Nanobody mutations against the Prevotella addiction module toxin RelE

Target sequence: MKWNVEFTKEFLRMAKPLWKRYRSLMDDLDEFRKSLTDDPFQGVVLQPGIRKIRMAIKSKGGGKSKGARIITLTFAVDEEKAKVVLLLIYDHNQADTVDRKMVKIVAQRLGYDVDDLQDEGKTK

Starting nanobody: QVKLQESGGGLVQPGESLTLSCAVSVRTLTIDVMGWYRQAPGKQREMVASINRDGSAIYLDSVKGRFTVSRDNTKNTVKLQMNSLKPEDTAIYYCNAWFVRRDLASQYWGQGTQVTVSS

The predicted pose of the binder on its target:
């Protein structure tokens, strides 16, 4: 099964400052996107459908633990239409806690049910 | 359909100049950031220059002052003027662009164009 992997506009906005510092980042993201098309169920589940995945930034060094954190939304439309959306990205040195409100706002703009996020999203 | 096509690569001598061009075909998508990346044999692909819609640009430190990225939002093209070329600039150069549609974004790469700076 191959998953359709998309980015959000907010992800792009958050990624731009990292591009200046880490010249491998766009290539890293392309490799990361490809890995998700084969297996989107990586990283830590924050709530049903929402994951935090660590990605190494090759030009930064230090592997996945010192790389980027990426918040994903995973949902299947049917057997042939499955989707992973990369919602947010940040450096591990930035705040490690993802604001539940920001995740809800980005997901809501995609038409995803905000009430499901409320029931599960007690991360500070 | 989104299509990125690079042109302008070639073989040159140290100190010479080249202009790379990338034509971007789009229909309903807005082009956000565009840029140029390069990959030398045995190395990772790295950003050389990137340019936002407003024309603000960032550069790899080793090319600052020698390379200039520019874009024409009417023709959907991005160019890289490469002056004072050095053997270490030898690489395949790739056009990259991000497109936005409502709240989604997508990254696309061209097929690459070879730049070879002799000796």

The site on RelE combined a strand carrying F7 with a helical face bearing L12, K16, W19 and M26. The nanobody's CDR3 ran along the strand and set W98 among the hydrophobic residues, CDR1 and CDR2 met target K16 and K20, and the framework formed salt bridges with target R23 and D27. Numbering is sequential along each chain, with no antibody scheme applied. All structures and mutation effects were computed by structure prediction, and none was measured.

The first candidate, L104I with A105I in CDR3, was predicted to diminish binding sharply. Binder L104 had rested on target L110, while A105 touched target F7 and L12 and formed a backbone hydrogen bond with F7. The variant could not be placed reliably. A branched side chain may have crowded that close backbone pairing, though either mutation could have been responsible.

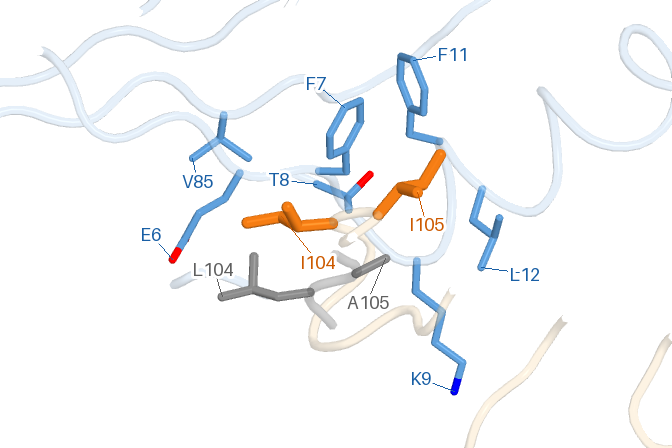
L104I and A105I on the earlier pose near target F7 and L12, with old side chains gray, new ones orange and target residues blue. Only one of the repeated predictions is pictured each time, with dashes for its possible hydrogen bonds; the text follows the consensus of the predictions, so the two can differ.

D32F and V33L in CDR1 were predicted to diminish binding severely. Binder D32 had formed a salt bridge with target K16, and V33 had lain against K16 and W19. The pair removed a charge and added bulk, and no dependable complex emerged.

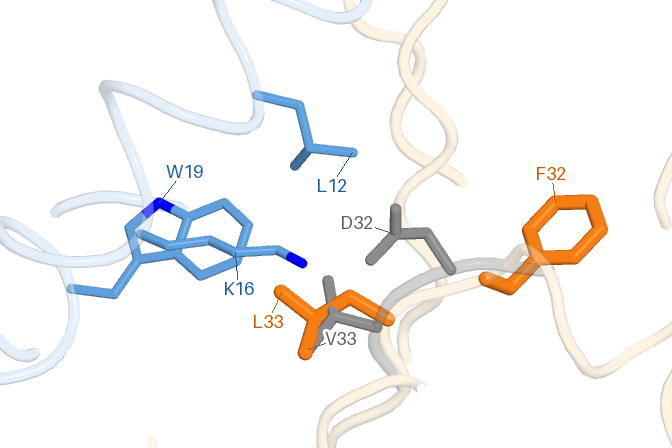
D32F and V33L on the earlier pose beside target L12, K16 and W19.

With W98I and L104Y, predicted binding fell steeply. Binder W98 had spanned target F7, L12, W19 and M26, a hydrophobic patch probably too broad for isoleucine to cover. The variant's position was uncertain, and the tyrosine's share of the loss was unknown.

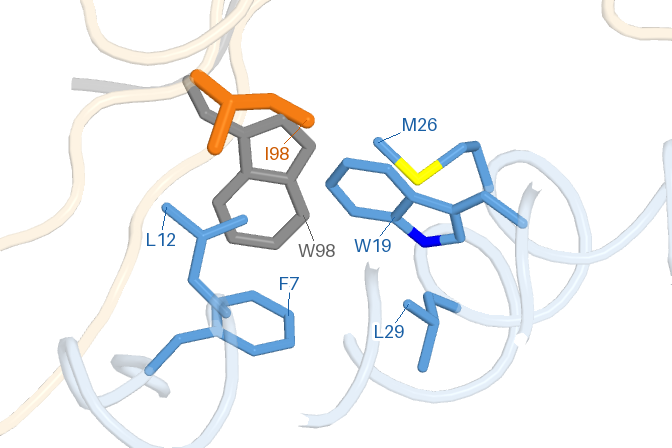
W98I on the earlier pose among target F7, L12, W19 and M26.

Q107L in CDR3 was predicted to boost binding and joined the best design so far. Glutamine had grazed target M26 and D30, and leucine only grazed M26. A nonpolar side chain may have suited the neighboring methionine, but the contacts explained little.

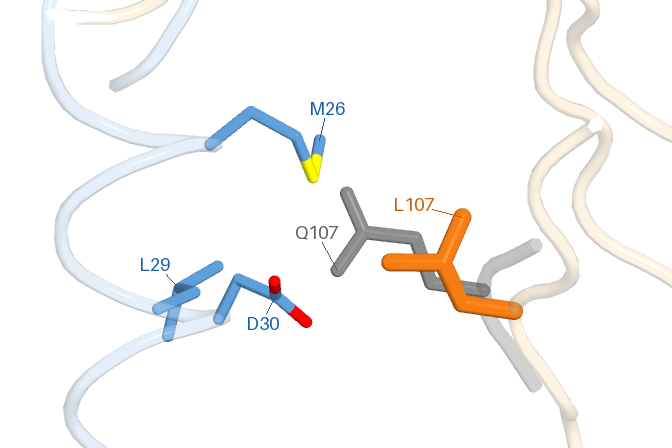
Q107L near target M26, L29 and D30.

A large drop in predicted binding followed R102T with A105V. Binder R102 had made a backbone hydrogen bond to target K9, and A105 had paired with F7. No convincing placement remained. Branching at 105 was again a suspect, and again was not tested alone.

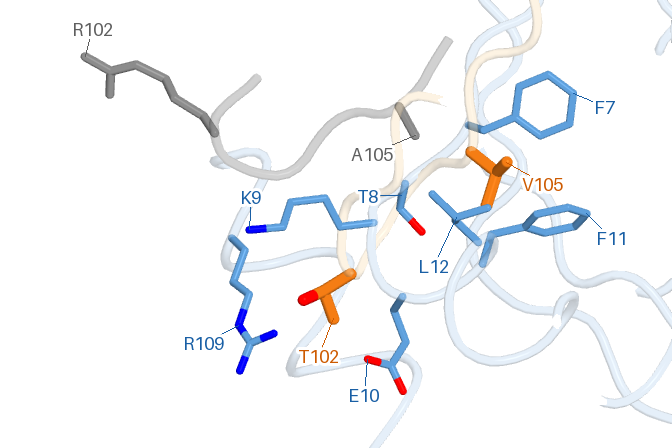
R102T and A105V on the earlier pose near target F7, K9 and L12.

D103E was predicted to boost binding and was kept. Like aspartate, glutamate paired its backbone with target K9 and lay against target R109, while binder L107 gained a backbone hydrogen bond to target R33. The longer acid may have let the loop settle more comfortably, although no new salt bridge appeared.

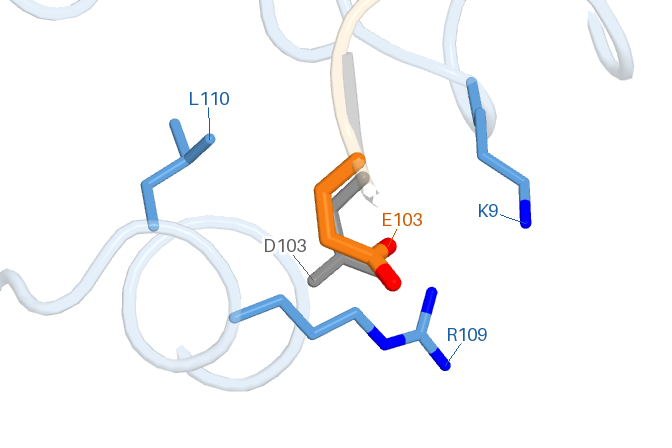
D103E beside target K9, R109 and L110.

R102Q with L104V was predicted to diminish binding greatly. Binder position 102 brushed target K9 before and after, but valine lost leucine's contact with target L110 and merely skimmed E6 through K9, suggesting it was too short. Binder R45 also stopped packing against target D27, and L107 lost its bond to target R33.

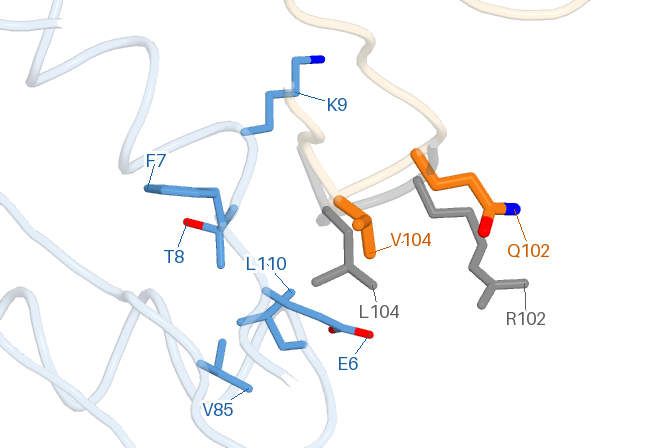
R102Q and L104V with target E6 through K9 and L110.

N96S left predicted binding essentially unchanged and was not kept. Asparagine had scarcely reached target M26, and serine made no lasting contact. Binder L107 settled against M26 but gave up its bond to target R33, perhaps an even trade.

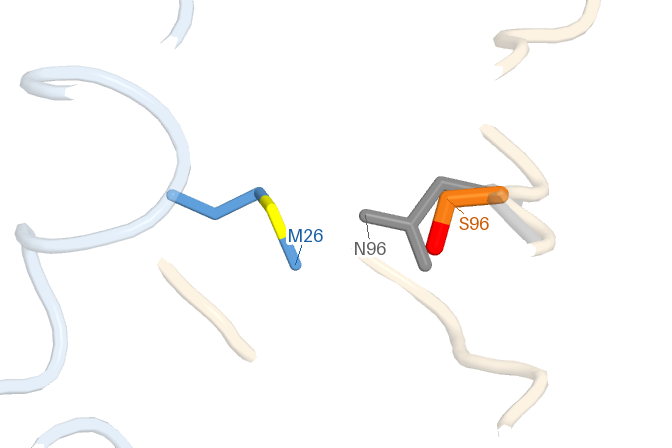
N96S near target M26.

W98Y alone was predicted to diminish binding drastically. Tryptophan's contacts with target F7, L12, W19 and M26 gave way to an unresolved placement. Even an aromatic replacement fell short, suggesting that the patch needed the larger double ring or poorly accommodated a hydroxyl.

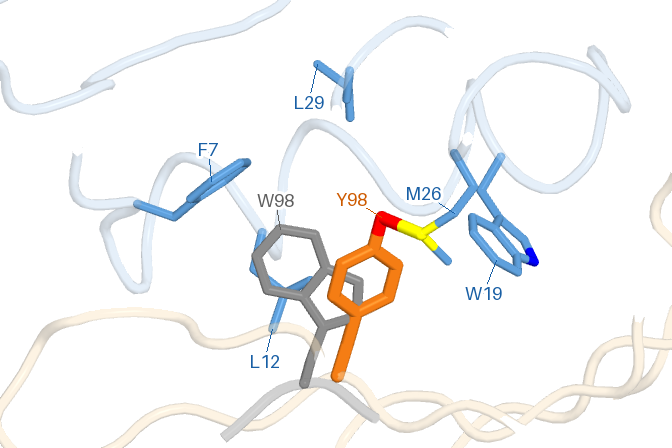
W98Y among target F7, L12, W19 and M26.

Predicted binding dropped heavily with D32L and A105S. Leucine could not keep binder D32's salt bridge to target K16, and serine put a polar group where alanine had met target F7 and L12. With no trustworthy complex, the two effects could not be separated.

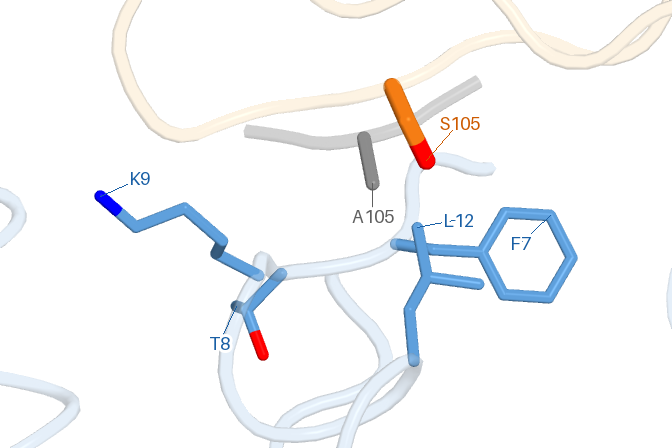
A105S beside target F7, T8, K9 and L12.

L104Y with A105L was predicted to diminish binding substantially. The nanobody adopted a different pose, exchanging these residues' contacts with target L110, F7 and L12 for others. Binder Y104 lay against target W3 and F41 and hydrogen-bonded to E79, while binder L105 paired its backbone with target T74 and A76. The larger side chains may not have fitted the original site.

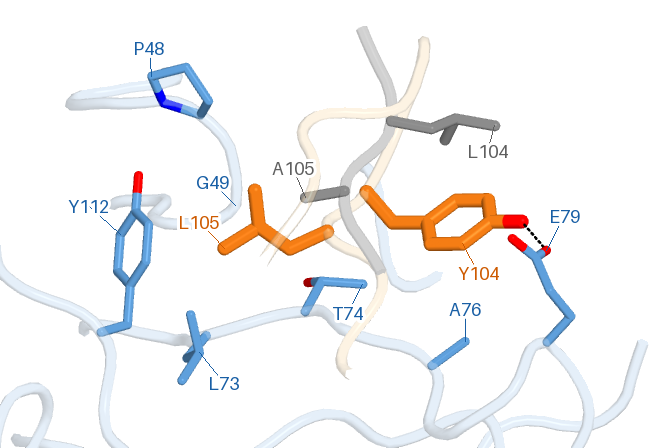
L104Y and A105L, with the old binder laid onto the new pose, near target T74, A76 and E79.

N52E and I58S in CDR2 were predicted to boost binding, and both were carried forward. Binder N52's hydrogen bond to target K16 gave way to salt bridges from glutamate to K16 and K20, while serine kept isoleucine's contact with K20. Binder M47 also gained contact with target W19, and W98 with target L29. An acid beside two lysines was a plausible cause, though neither mutation was tested alone.

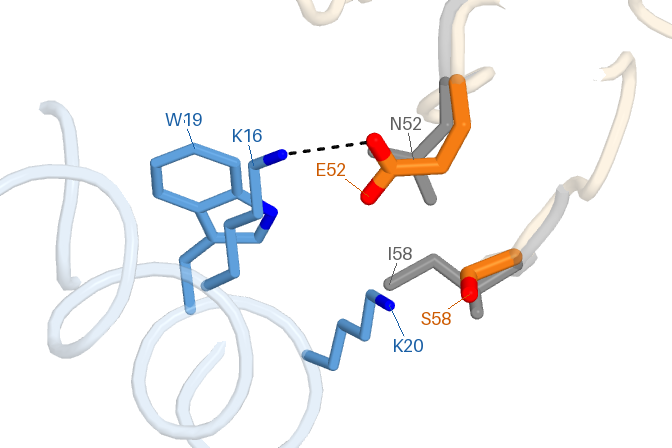
N52E and I58S beside target K16, W19 and K20.

W98I with the reversion E103D was predicted to diminish binding markedly. Isoleucine kept target L12 and W19 but lost F7, M26 and L29, consistent with an underfilled patch. Aspartate retained the backbone bond to target K9 but lost contact with R109.

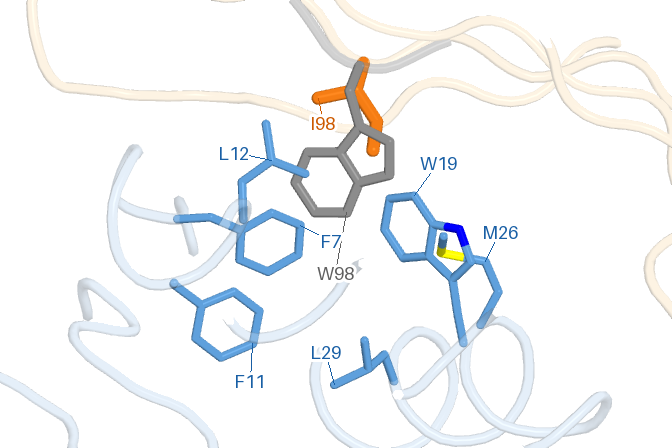
W98I among target F7, L12, W19, M26 and L29.

T28G in CDR1 and F99L in CDR3 made no appreciable difference to predicted binding and were set aside. Neither position touched the target consistently before or after, which probably explained the tolerance.

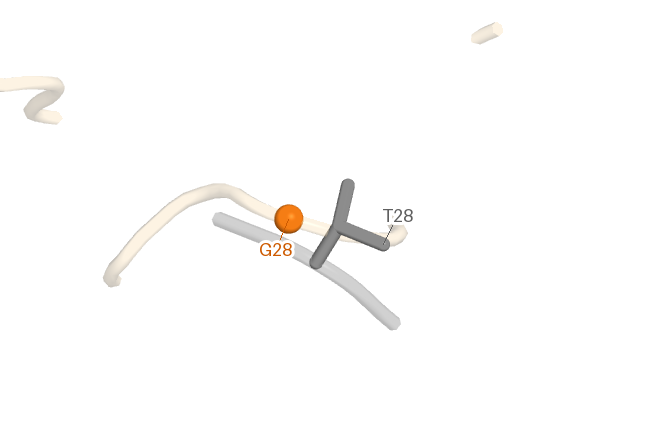
T28G, with no target residue close enough to draw.

A boost in predicted binding came with S106N and L107F, and both entered the best design so far. Binder S106 had made no stable contact, whereas asparagine hydrogen-bonded to the target V5 backbone and to R33, and rested on F7. Phenylalanine kept leucine's backbone bond to target R33 and spread across F7, M26, L29, D30 and R33. Together these gains apparently outweighed the loss of binder E52's bridge to target K20 and A105's contact with target L12.

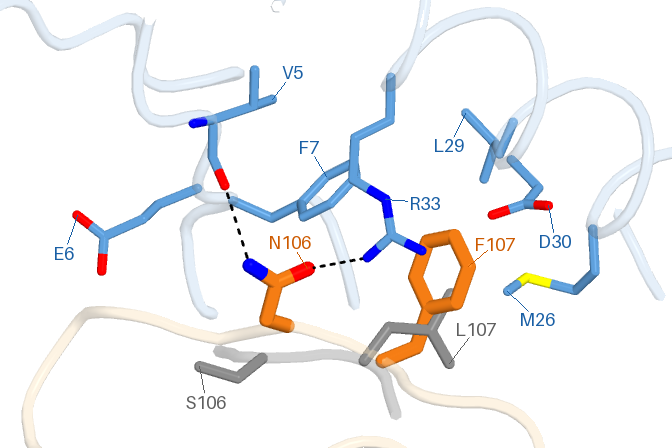
S106N and L107F with target V5, F7, M26, L29, D30 and R33.

Predicted binding held about level with V33S and V100P, which were not adopted. Serine kept valine's contact with target W19 but lost K16, and proline loosened the contact with target K9. Binder R102 gained a backbone hydrogen bond to K9 and L104 reached target T8, possibly compensating.

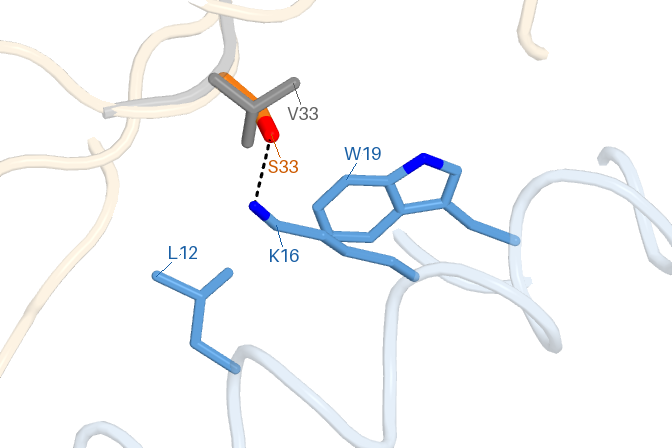
V33S near target L12, K16 and W19.

E52S with W98I was predicted to diminish binding strongly. Serine removed the charge that bridged to target K16, and isoleucine replaced a ring that touched target F7, F11, L12, W19 and M26. The complex could not be modelled with confidence, as with the earlier tyrosine at 98.

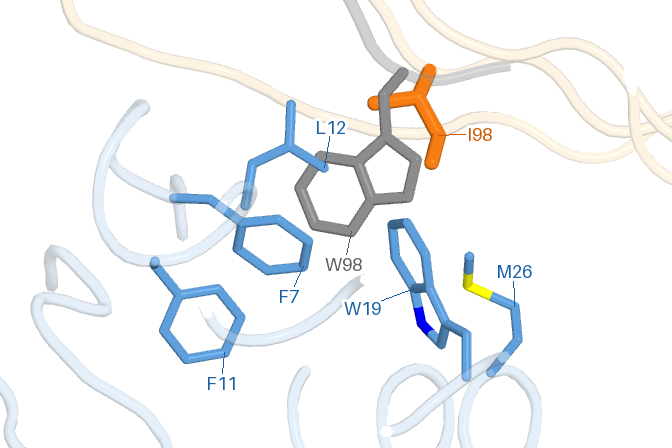
W98I among target F7, F11, L12, W19 and M26.

E52L and N106L brought a steep decline in predicted binding. Binder L52 lay against target K16 and K20 but could form no salt bridge. Binder L106 lost asparagine's hydrogen bonds to target V5 and R33 and its contact with F7. Elsewhere, binder R45 lost a bridge to target D30. The missing polar interactions probably mattered, in unknown proportions.

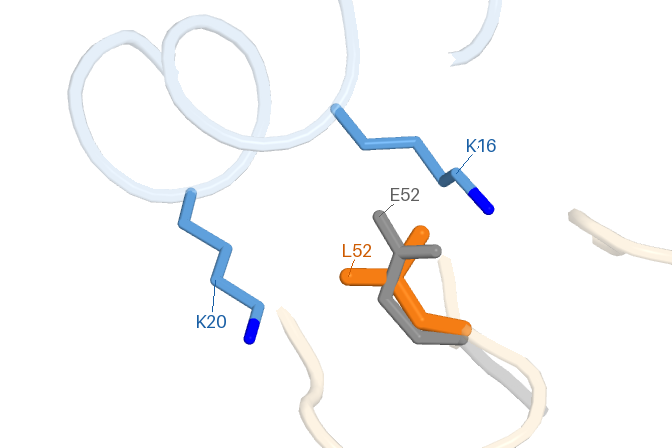
E52L, with the old binder laid onto the new pose, beside target K16 and K20.

The best design overall carried N52E, I58S, D103E, S106N and Q107F. It had a confidently modelled interface and was predicted to bind far better than the starting nanobody.

Final nanobody: QVKLQESGGGLVQPGESLTLSCAVSVRTLTIDVMGWYRQAPGKQREMVASIERDGSASYLDSVKGRFTVSRDNTKNTVKLQMNSLKPEDTAIYYCNAWFVRRELANFYWGQGTQVTVSS

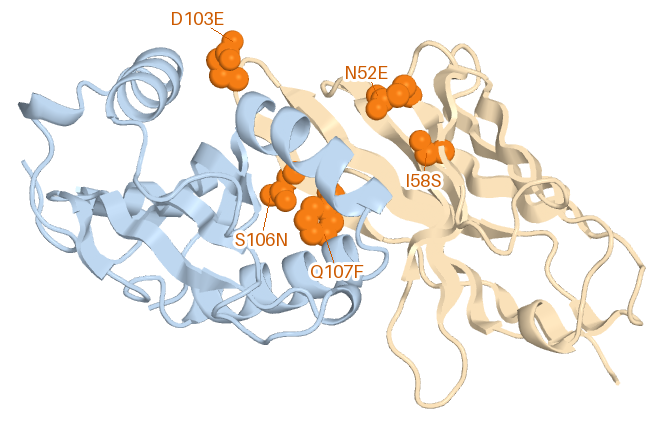
The final complex, with the target pale blue, the binder pale orange and side chains that differ from the start as orange spheres.

Against RelE, the predictions favored tryptophan at binder position 98, covering target F7, F11, L12, W19 and M26, with phenylalanine at 107 extending that coverage. Along the target strand they favored binder E103 and A105 pairing backbones with K9 and F7, leucine at 104 reaching target L110, and asparagine at 106 bonding to target V5 and R33. Acids at binder positions 32 and 52 complemented target K16, while framework R45 bridged to target D27 and D30, and E46 to target R23. The predictions argued most directly against replacing W98. They also disfavored enlarging A105, changing L104, and removing those CDR acids or N106, although that evidence came from paired mutations.